The starting design is a nanobody that sits with all three of its binding loops, CDR1 to CDR3, against an archaeal protein, ribonuclease P protein component 4. Structures and outcomes here are all computed, with each verdict on binding drawn from a predicted interface rather than a measurement.

Target: MAKQRIERLFELAEQEFREHPERSDIYIHLARRIGMRHNVRIPRELKRRMCRHCYSYLVPGGNARVRLRGEYVAVTCLSCKKLMRYPYGQKKAI

Starting design: QVQLQESGGGLVQAGGSLKLSCTASGLTLLIQLMGWFRQIARKKREFVASIYSFSGNTNYLDSVKGRFIISRDDAKNTLYLQMNSLKPEDTAVYYCAAIRHGGSYDDPEKYAYWGQGTQVTVSS

Co-folded model of the target and the binder:
Amino acid sequence: MAKQRIERLFELAEQEFREHPERSDIYIHLARRIGMRHNVRIPRELKRRMCRHCYSYLVPGGNARVRLRGEYVAVTCLSCKKLMRYPYGQKKAI
Amino acid sequence: QVQLQESGGGLVQAGGSLKLSCTASGLTLLIQLMGWFRQIARKKREFVASIYSFSGNTNYLDSVKGRFIISRDDAKNTLYLQMNSLKPEDTAVYYCAAIRHGGSYDDPEKYAYWGQGTQVTVSS
């Protein structure tokens, strides 16, 4: 099913990041295409693992800087330098 | 392994325009972003413009913003740099470059693949 394939692709992106990070970006790209083709949204928690601007797969401490602010989490993509802000207390989608 | 080939350089008068091309071949699915750098004699390569493969988002050196336009034709695996309102200080060797992963878009040390360069000379 499309949702299960999307989830599997995010698992592969995480597993491959250390050794083959370029493949992680390909898996995220494929997951996005599957979601668009089948009209299936990517769960919020998984969507936060990719840059909203350049679509890189993001790993805190690797290619992403994460800072805790008073009411939100600030995530900076170290590739494109764009900042994403995620409010605390967002419930997990699904 | 990715091979990059630039073309379109030359001599142009100040205020003129020039369009550079860069054809990519090989394992191009592995490219996260492509960019243009330029080098004036004896200086470090300077970031000019970049475009991300999946998002299409672009970044520009401040001094060329509004004058230069980076674009990509996915069907031809070709990267373009339209250079308008050219100035003598734009004179340089222009390089096409690509990153497989990681690094900042403006850091030439993070780009794994490079073309041979094409000379752009802007006369006053």
């Amino acid at each position: 099913m499309a949702k299960q394939r999307i989830e599997r692709l995010f698992e592969l992106a995480e597993q491959e990041f250390r050794e083959h990070p370029e493949r992680s970006d390909i898996y995220i790209h494929l997951a996005r295409r599957i979601g668009m083709r089948h009209n299936v949204r990517i769960p919020r928690e998984l969507k936060r693992r990719m840059c909203r601007h350049c679509y890189s797969y993001l790993v805190p401490g690797g290619n992403a800087r994460v800072r805790l602010r008073g009411e939100y989490v600030a995530v900076t993509c170290l590739s494109c330098k764009k900042l994403m802000r995620y409010p605390y207390g967002q419930k997990k989608a699904i | 392994q990715v091979q990059l080939q630039e073309s379109g350089g030359g001599l142009v008068q100040a205020g003129g325009s020039l369009k550079l091309s860069c054809t990519a071949s090989g394992l191009t699915l592995l490219i996260q972003l492509m960019g243009w750098f330029r080098q004036i004699a004896r200086k470090k390569r300077e970031f000019v413009a970049s475009i991300y493969s999946f998002s299409g988002n672009t970044n520009y050196l401040d001094s060329v913003k509004g004058r230069f336009i980076i674009s990509r034709d996915d069907a031809k695996n070709t990267l373009y740099l339209q250079m308008n309102s050219l100035k003598p200080e734009d004179t340089a060797v222009y390089y096409c470059a690509a990153i497989r992963h990681g690094g900042s878009y403006d850091d030439p040390e993070k780009y794994a693949y490079w073309g041979q360069g094409t000379q752009v000379t802007v006369s006053s």

Residues are numbered sequentially along each chain, not by an antibody scheme. CDR1 meets a helical stretch of the target at Glu22 and Asp25. CDR2 reaches from that helix to the target's loops around Cys54 and Cys80, while CDR3 touches Pro21, Glu22 and Ser79 to Lys81.

The first round puts threonine in place of Gln32 in CDR1 and tryptophan in place of Ser104 in CDR3. Of the two designs, the starting one is predicted to bind far better. Gln32 hydrogen-bonds to the target's Asp25 and Ser56, whereas Ser104 only grazes the target. The variant has no reliable placement. Threonine may be too short or tryptophan too bulky, but their effects cannot be separated.

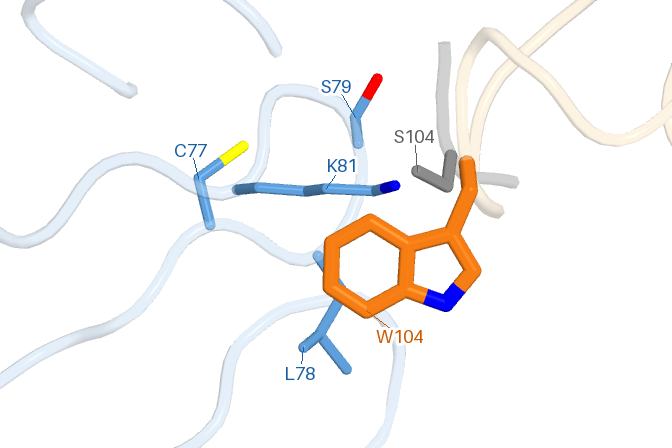
Tryptophan in place of Ser104 near the target's Leu78, Ser79 and Lys81, with the old side chain gray, the new one orange and target residues blue. These views use one predicted model apiece and draw its polar contacts as dashes; the text goes by what most predictions agree on, which may be fewer bonds.

With methionine in place of Tyr105 in CDR3, predicted engagement of the target wanes sharply. The tyrosine lies against the target's Cys80 and Lys81 and makes a backbone-to-backbone hydrogen bond with Ser79. Methionine yields no dependable complex, perhaps because a flexible chain supports that pairing less well than a ring.

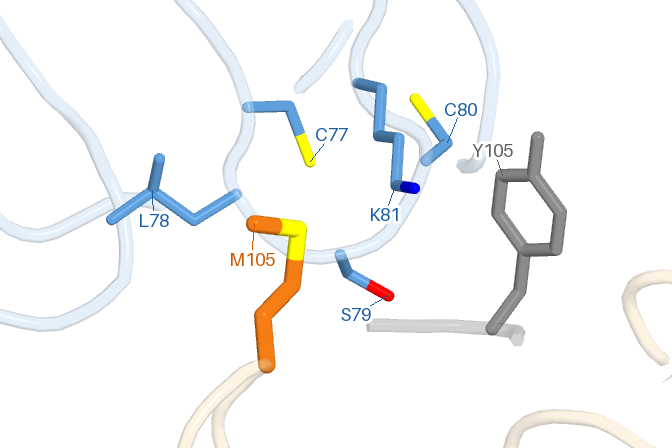
Methionine in place of Tyr105, laid onto the earlier pose, beside the target's Ser79, Cys80 and Lys81.

When glycine is introduced in place of Ser55 in CDR2, the modelled complex is much weaker. Serine hydrogen-bonds to the backbone of the target's His53 and rests on Cys54 and Tyr55. Glycine has no side chain to do either and may loosen the loop; the variant's position becomes uncertain.

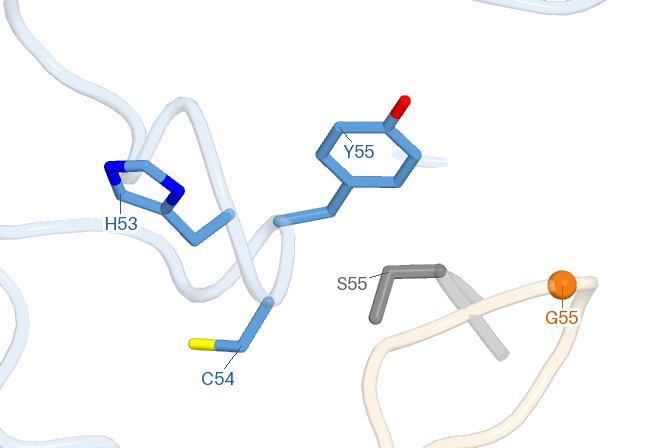
Glycine in place of Ser55, laid onto the earlier pose, near the target's His53, Cys54 and Tyr55.

The next round tries arginine in place of Tyr105. The best design so far, still the starting one, is the better predicted binder by a wide margin. No trustworthy arrangement emerges. Arginine lacks the ring that covers the target's Cys80, and its positive charge may sit poorly beside Lys81.

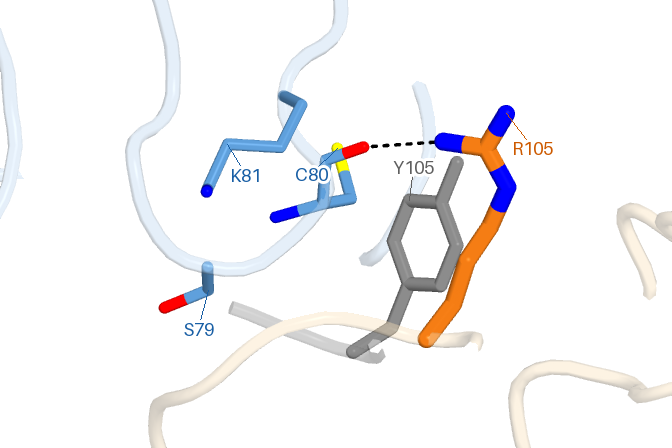
Arginine in place of Tyr105, with the target's Ser79, Cys80 and Lys81.

With phenylalanine in place of Tyr52 and aspartate in place of Asn57, both in CDR2, computed engagement declines. Tyr52 packs against the target's Cys54 and Cys80 and hydrogen-bonds to Ser79 and to the backbone of Ser79 and Cys80. Asn57 bonds to the target's His53 backbone. One substitution removes a hydroxyl and the other swaps an amide for a charge, so either could explain why the variant cannot be placed with confidence.

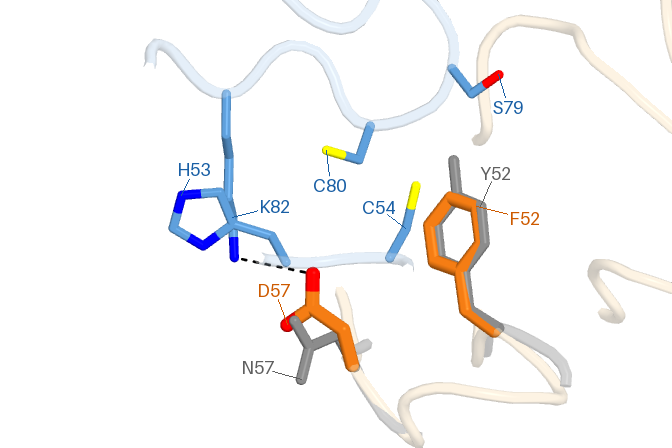
Phenylalanine in place of Tyr52 and aspartate in place of Asn57, near the target's His53, Cys54, Ser79 and Cys80.

Tryptophan in place of Tyr105 makes the predicted complex far weaker. As with methionine and arginine, no convincing binding mode remains. Being aromatic is apparently not enough: the surface at the target's Cys80 and Lys81 seems to suit tyrosine's particular size and shape.

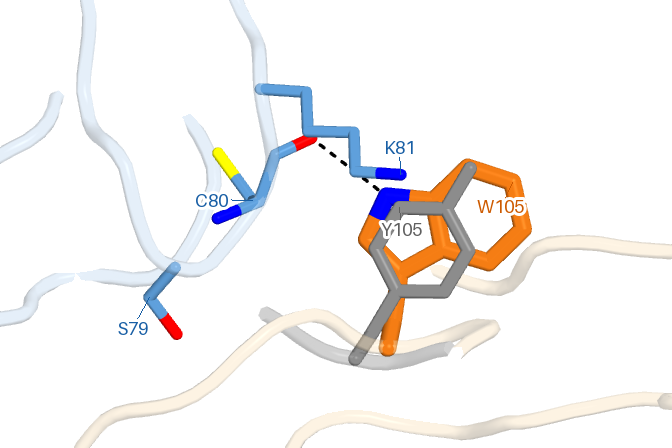
Tryptophan in place of Tyr105, alongside the target's Ser79, Cys80 and Lys81.

Between the best design so far and a variant with leucine in place of Phe54 in CDR2, the former is expected to bind better. Phenylalanine rests on Asp25 and His29 of the target's helix, while the leucine variant has no settled position. A flat ring probably covers this patch better than a branched side chain.

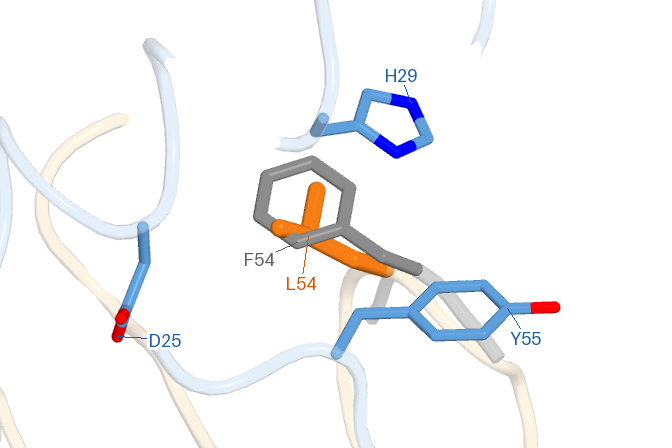
Leucine in place of Phe54, near the target's Asp25, His29 and Tyr55.

With tyrosine in place of Leu30 in CDR1, predicted engagement intensifies. Leucine touches only the target's Glu22, but tyrosine also reaches Ile26, one helical turn along. The binder's Arg100 loses its salt bridge to Glu22, a cost the broader packing seems to outweigh. Tyr30 is carried forward.

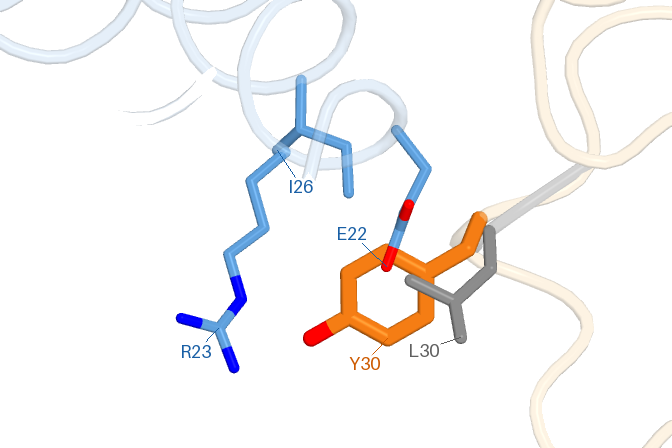
Tyrosine in place of Leu30, with the target's Glu22, Arg23 and Ile26.

When glutamate stands in place of Gly103 in CDR3, the computed complex is weaker. Glycine's backbone hydrogen-bonds to the target's Ser79, and the variant has no reliable fit. So close an approach may leave little room for a side chain.

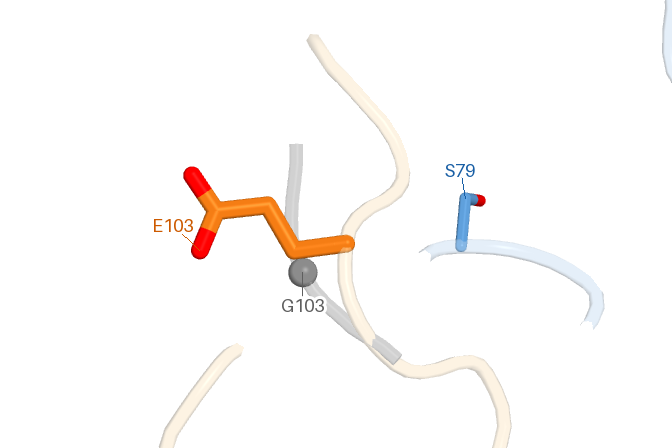
Glutamate in place of Gly103, beside the target's Ser79.

Phenylalanine in place of Gly103 leaves the best design so far as the better predicted binder. The ring finds the target's Gly62, Asn63 and Leu78, but the bond to Ser79 disappears and the binder's His101 stops packing on Glu22. Accommodating a side chain here may shift CDR3, costing more than the new contacts return.

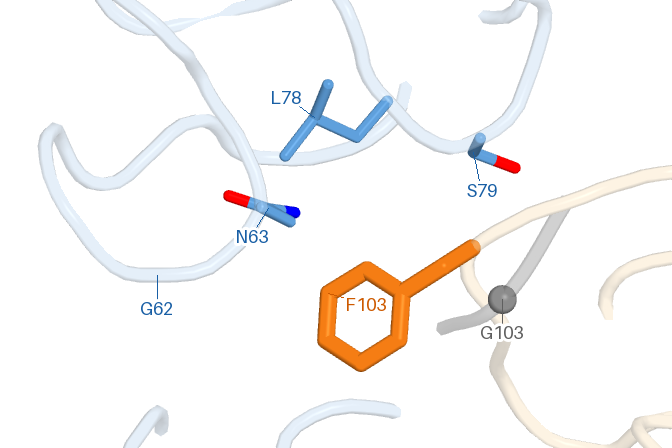
Phenylalanine in place of Gly103, among the target's Gly62, Asn63, Leu78 and Ser79.

With tyrosine in place of Phe54, modelled engagement persists essentially unchanged. Both rings lie against the target's Asp25, His29 and Tyr55, and the added hydroxyl gains no hydrogen bond to the target. Phe54 stays.

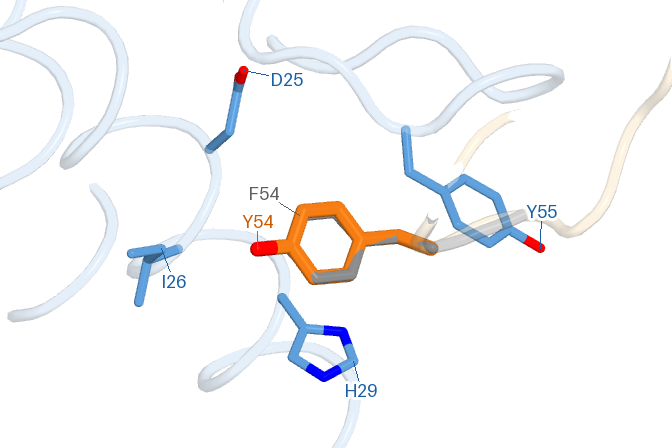
Tyrosine in place of Phe54, near the target's Asp25, Ile26, His29 and Tyr55.

When valine is introduced in place of Tyr52, the predicted complex is much weaker. Its geometry is no longer well defined. Valine is probably too short to span the target's Cys54 and Cys80, and its side chain cannot hydrogen-bond to Ser79.

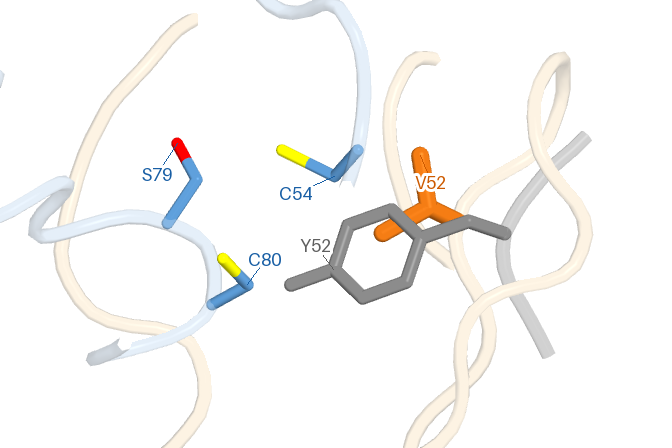
Valine in place of Tyr52, with the target's Cys54, Ser79 and Cys80.

Another round puts serine in place of Asn57. Of this variant and the best design so far, the variant is predicted to bind better. Serine gives up the hydrogen bond to the target's His53 backbone and only brushes that residue, so the contacts do not explain the gain. Ser57 is kept.

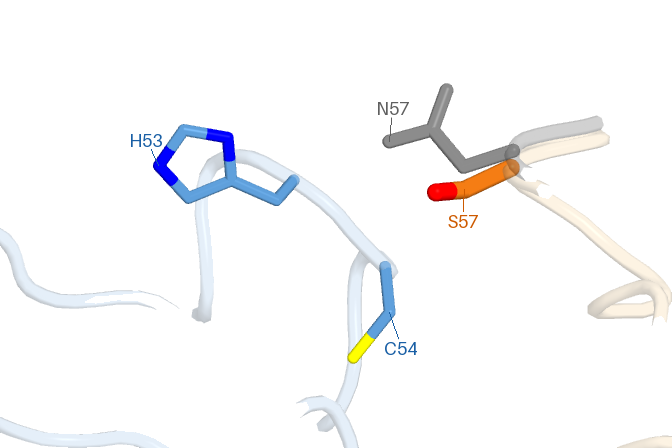
Serine in place of Asn57, near the target's His53 and Cys54.

With tyrosine in place of Ser57, computed engagement strengthens. Where serine scarcely touches the target, the ring lies against His53, Cys80 and Lys82, plausibly filling unused space between them. The binder's Gly103 loses its bond to Ser79, which therefore seems dispensable in this setting. Tyr57 joins Tyr30 in the best design so far.

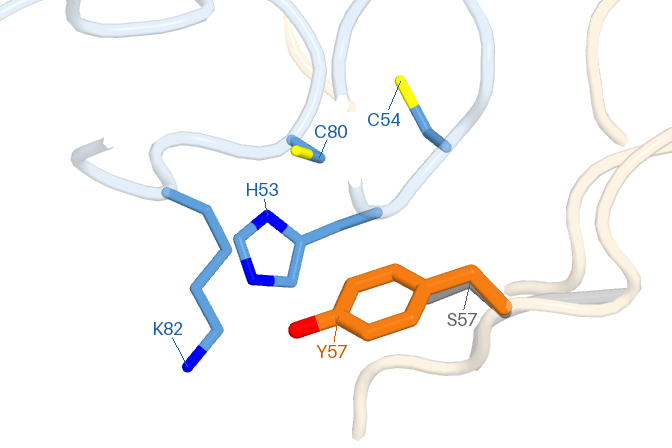
Tyrosine in place of Ser57, among the target's His53, Cys54, Cys80 and Lys82.

Methionine in place of Tyr52 gives a far weaker modelled complex. It reaches further than valine, yet again no credible placement results. Greasy bulk apparently cannot replace a rigid ring that presents a hydroxyl to the target's Ser79 and Cys80.

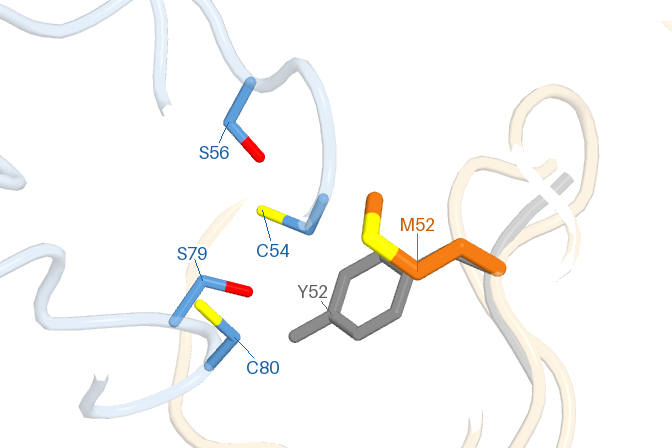
Methionine in place of Tyr52, laid onto the earlier pose, near the target's Cys54, Ser79 and Cys80.

The next round combines threonine in place of Leu29 in CDR1 with tyrosine in place of Phe54. The variant is a better predicted binder than the best design so far. By this stage Leu29 packs on the target's Ile26, and Phe54 on Asp25, Ile26 and His29. Thr29 makes no lasting contact, Tyr54 keeps only His29, and the binder's His101 leaves the target's Phe17.

The binder's Tyr30, however, now packs on and hydrogen-bonds to the target's Asp25, suggesting that its neighbors have made room. Tyr54 alone was neutral in an earlier design, but neither substitution is isolated in this one. Both are carried forward.

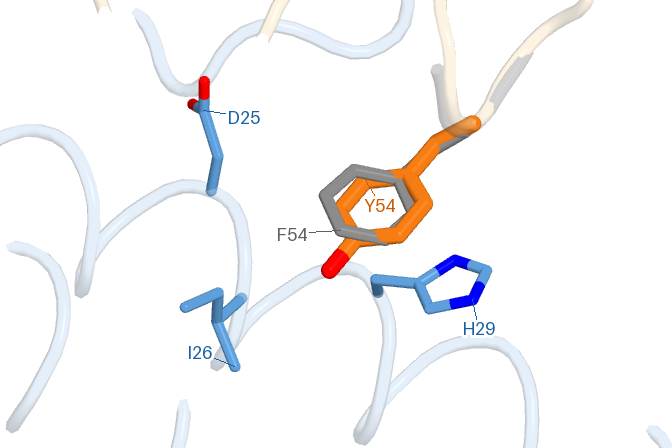
Tyrosine in place of Phe54, with the target's Asp25, Ile26 and His29.

With tryptophan in place of Tyr52 and tyrosine in place of His101 in CDR3, predicted engagement wanes. Trp52 packs on the target's Cys54, Ser79 and Cys80 but makes none of tyrosine's hydrogen bonds. Tyr101 still covers the target's Pro21 and Glu22, but trades the bond histidine now makes to Asp25 for one to Asn63. The binder's Gln32 also loses its bond to Ser56. The missing polar contacts probably matter, though neither substitution can be singled out.

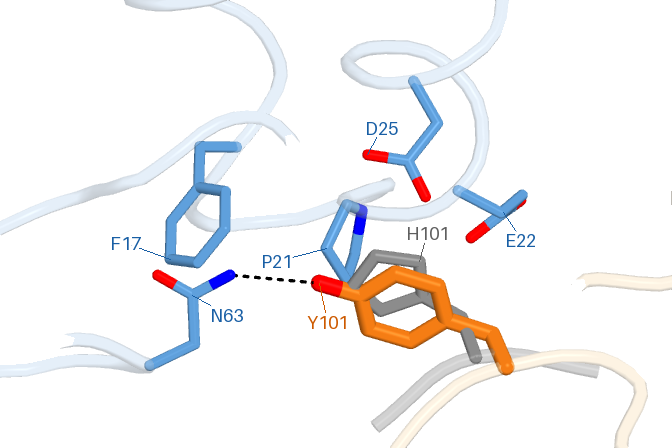
Tyrosine in place of His101, near the target's Pro21, Glu22, Asp25 and Asn63.

When phenylalanine returns in place of Tyr54, together with glutamate in place of Asp106 in CDR3, the computed complex is weaker. Phe54 regains the target's Asp25 and Ile26 alongside His29, and Glu106 preserves aspartate's salt bridge to the target's Lys81. These contacts do not account for the decline, which could come from either substitution.

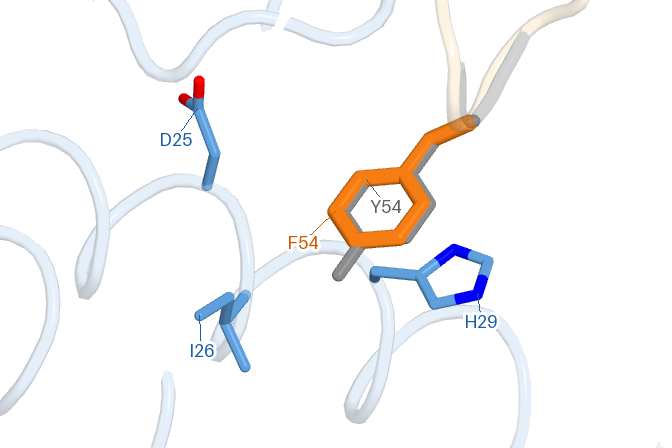
Phenylalanine in place of Tyr54, beside the target's Asp25, Ile26 and His29.

Against a variant with threonine in place of Tyr52, the best design so far is expected to bind far better. The variant finds no dependable position. Threonine has a hydroxyl, but presumably holds it too far from the target's Ser79 and Cys80, with no ring to pack on Cys54.

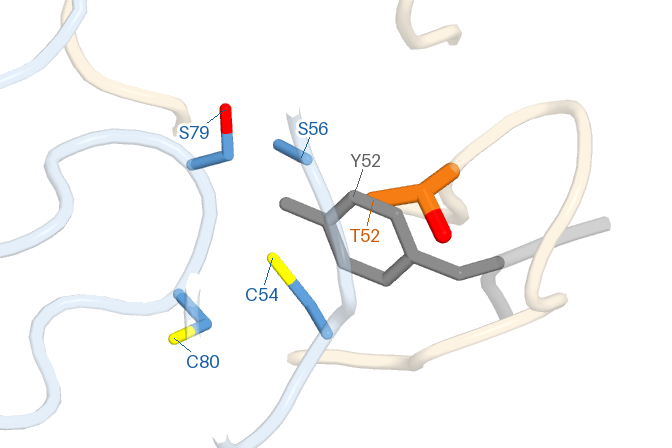
Threonine in place of Tyr52, with the target's Cys54, Ser56, Ser79 and Cys80.

The best design overall carries Thr29, Tyr30, Tyr54 and Tyr57. It has a confidently modelled interface and is predicted to bind far better than the starting design.

Final design: QVQLQESGGGLVQAGGSLKLSCTASGLTTYIQLMGWFRQIARKKREFVASIYSYSGYTNYLDSVKGRFIISRDDAKNTLYLQMNSLKPEDTAVYYCAAIRHGGSYDDPEKYAYWGQGTQVTVSS

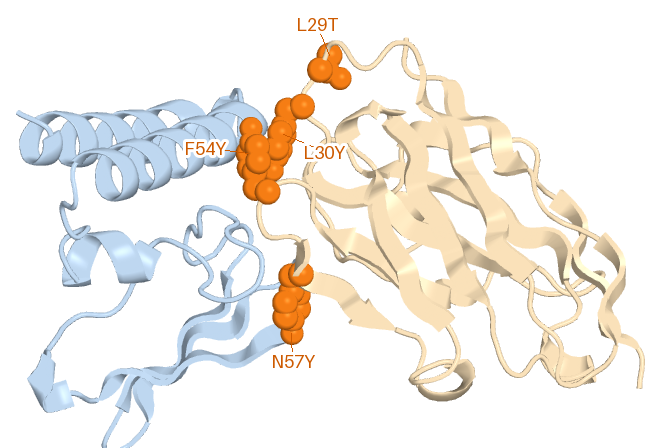
The whole final complex, with the target pale blue, the binder pale orange and side chains that differ from the start as orange spheres.

Against the target's loops around Cys54 and Cys80, the predictions favor tyrosines at binder positions 52, 57 and 105. Position 52 seems to need both ring and hydroxyl, while 57 and 105 mainly supply packing. Serine at 55 adds a hydrogen bond to the target's backbone. Along the target's helix, the predictions favor tyrosine at 30 and an aromatic ring at 54, with tyrosine at 54 and threonine at 29 supported as a pair.

The favored design also keeps Gln32 and His101 bonded to the target's Asp25, and Asp106 paired with its Lys81, although none of these binder residues is tested alone. The predictions argue against replacing Tyr52 or Tyr105, stripping the side chain from Ser55, putting leucine at 54, or giving Gly103 a large or charged side chain.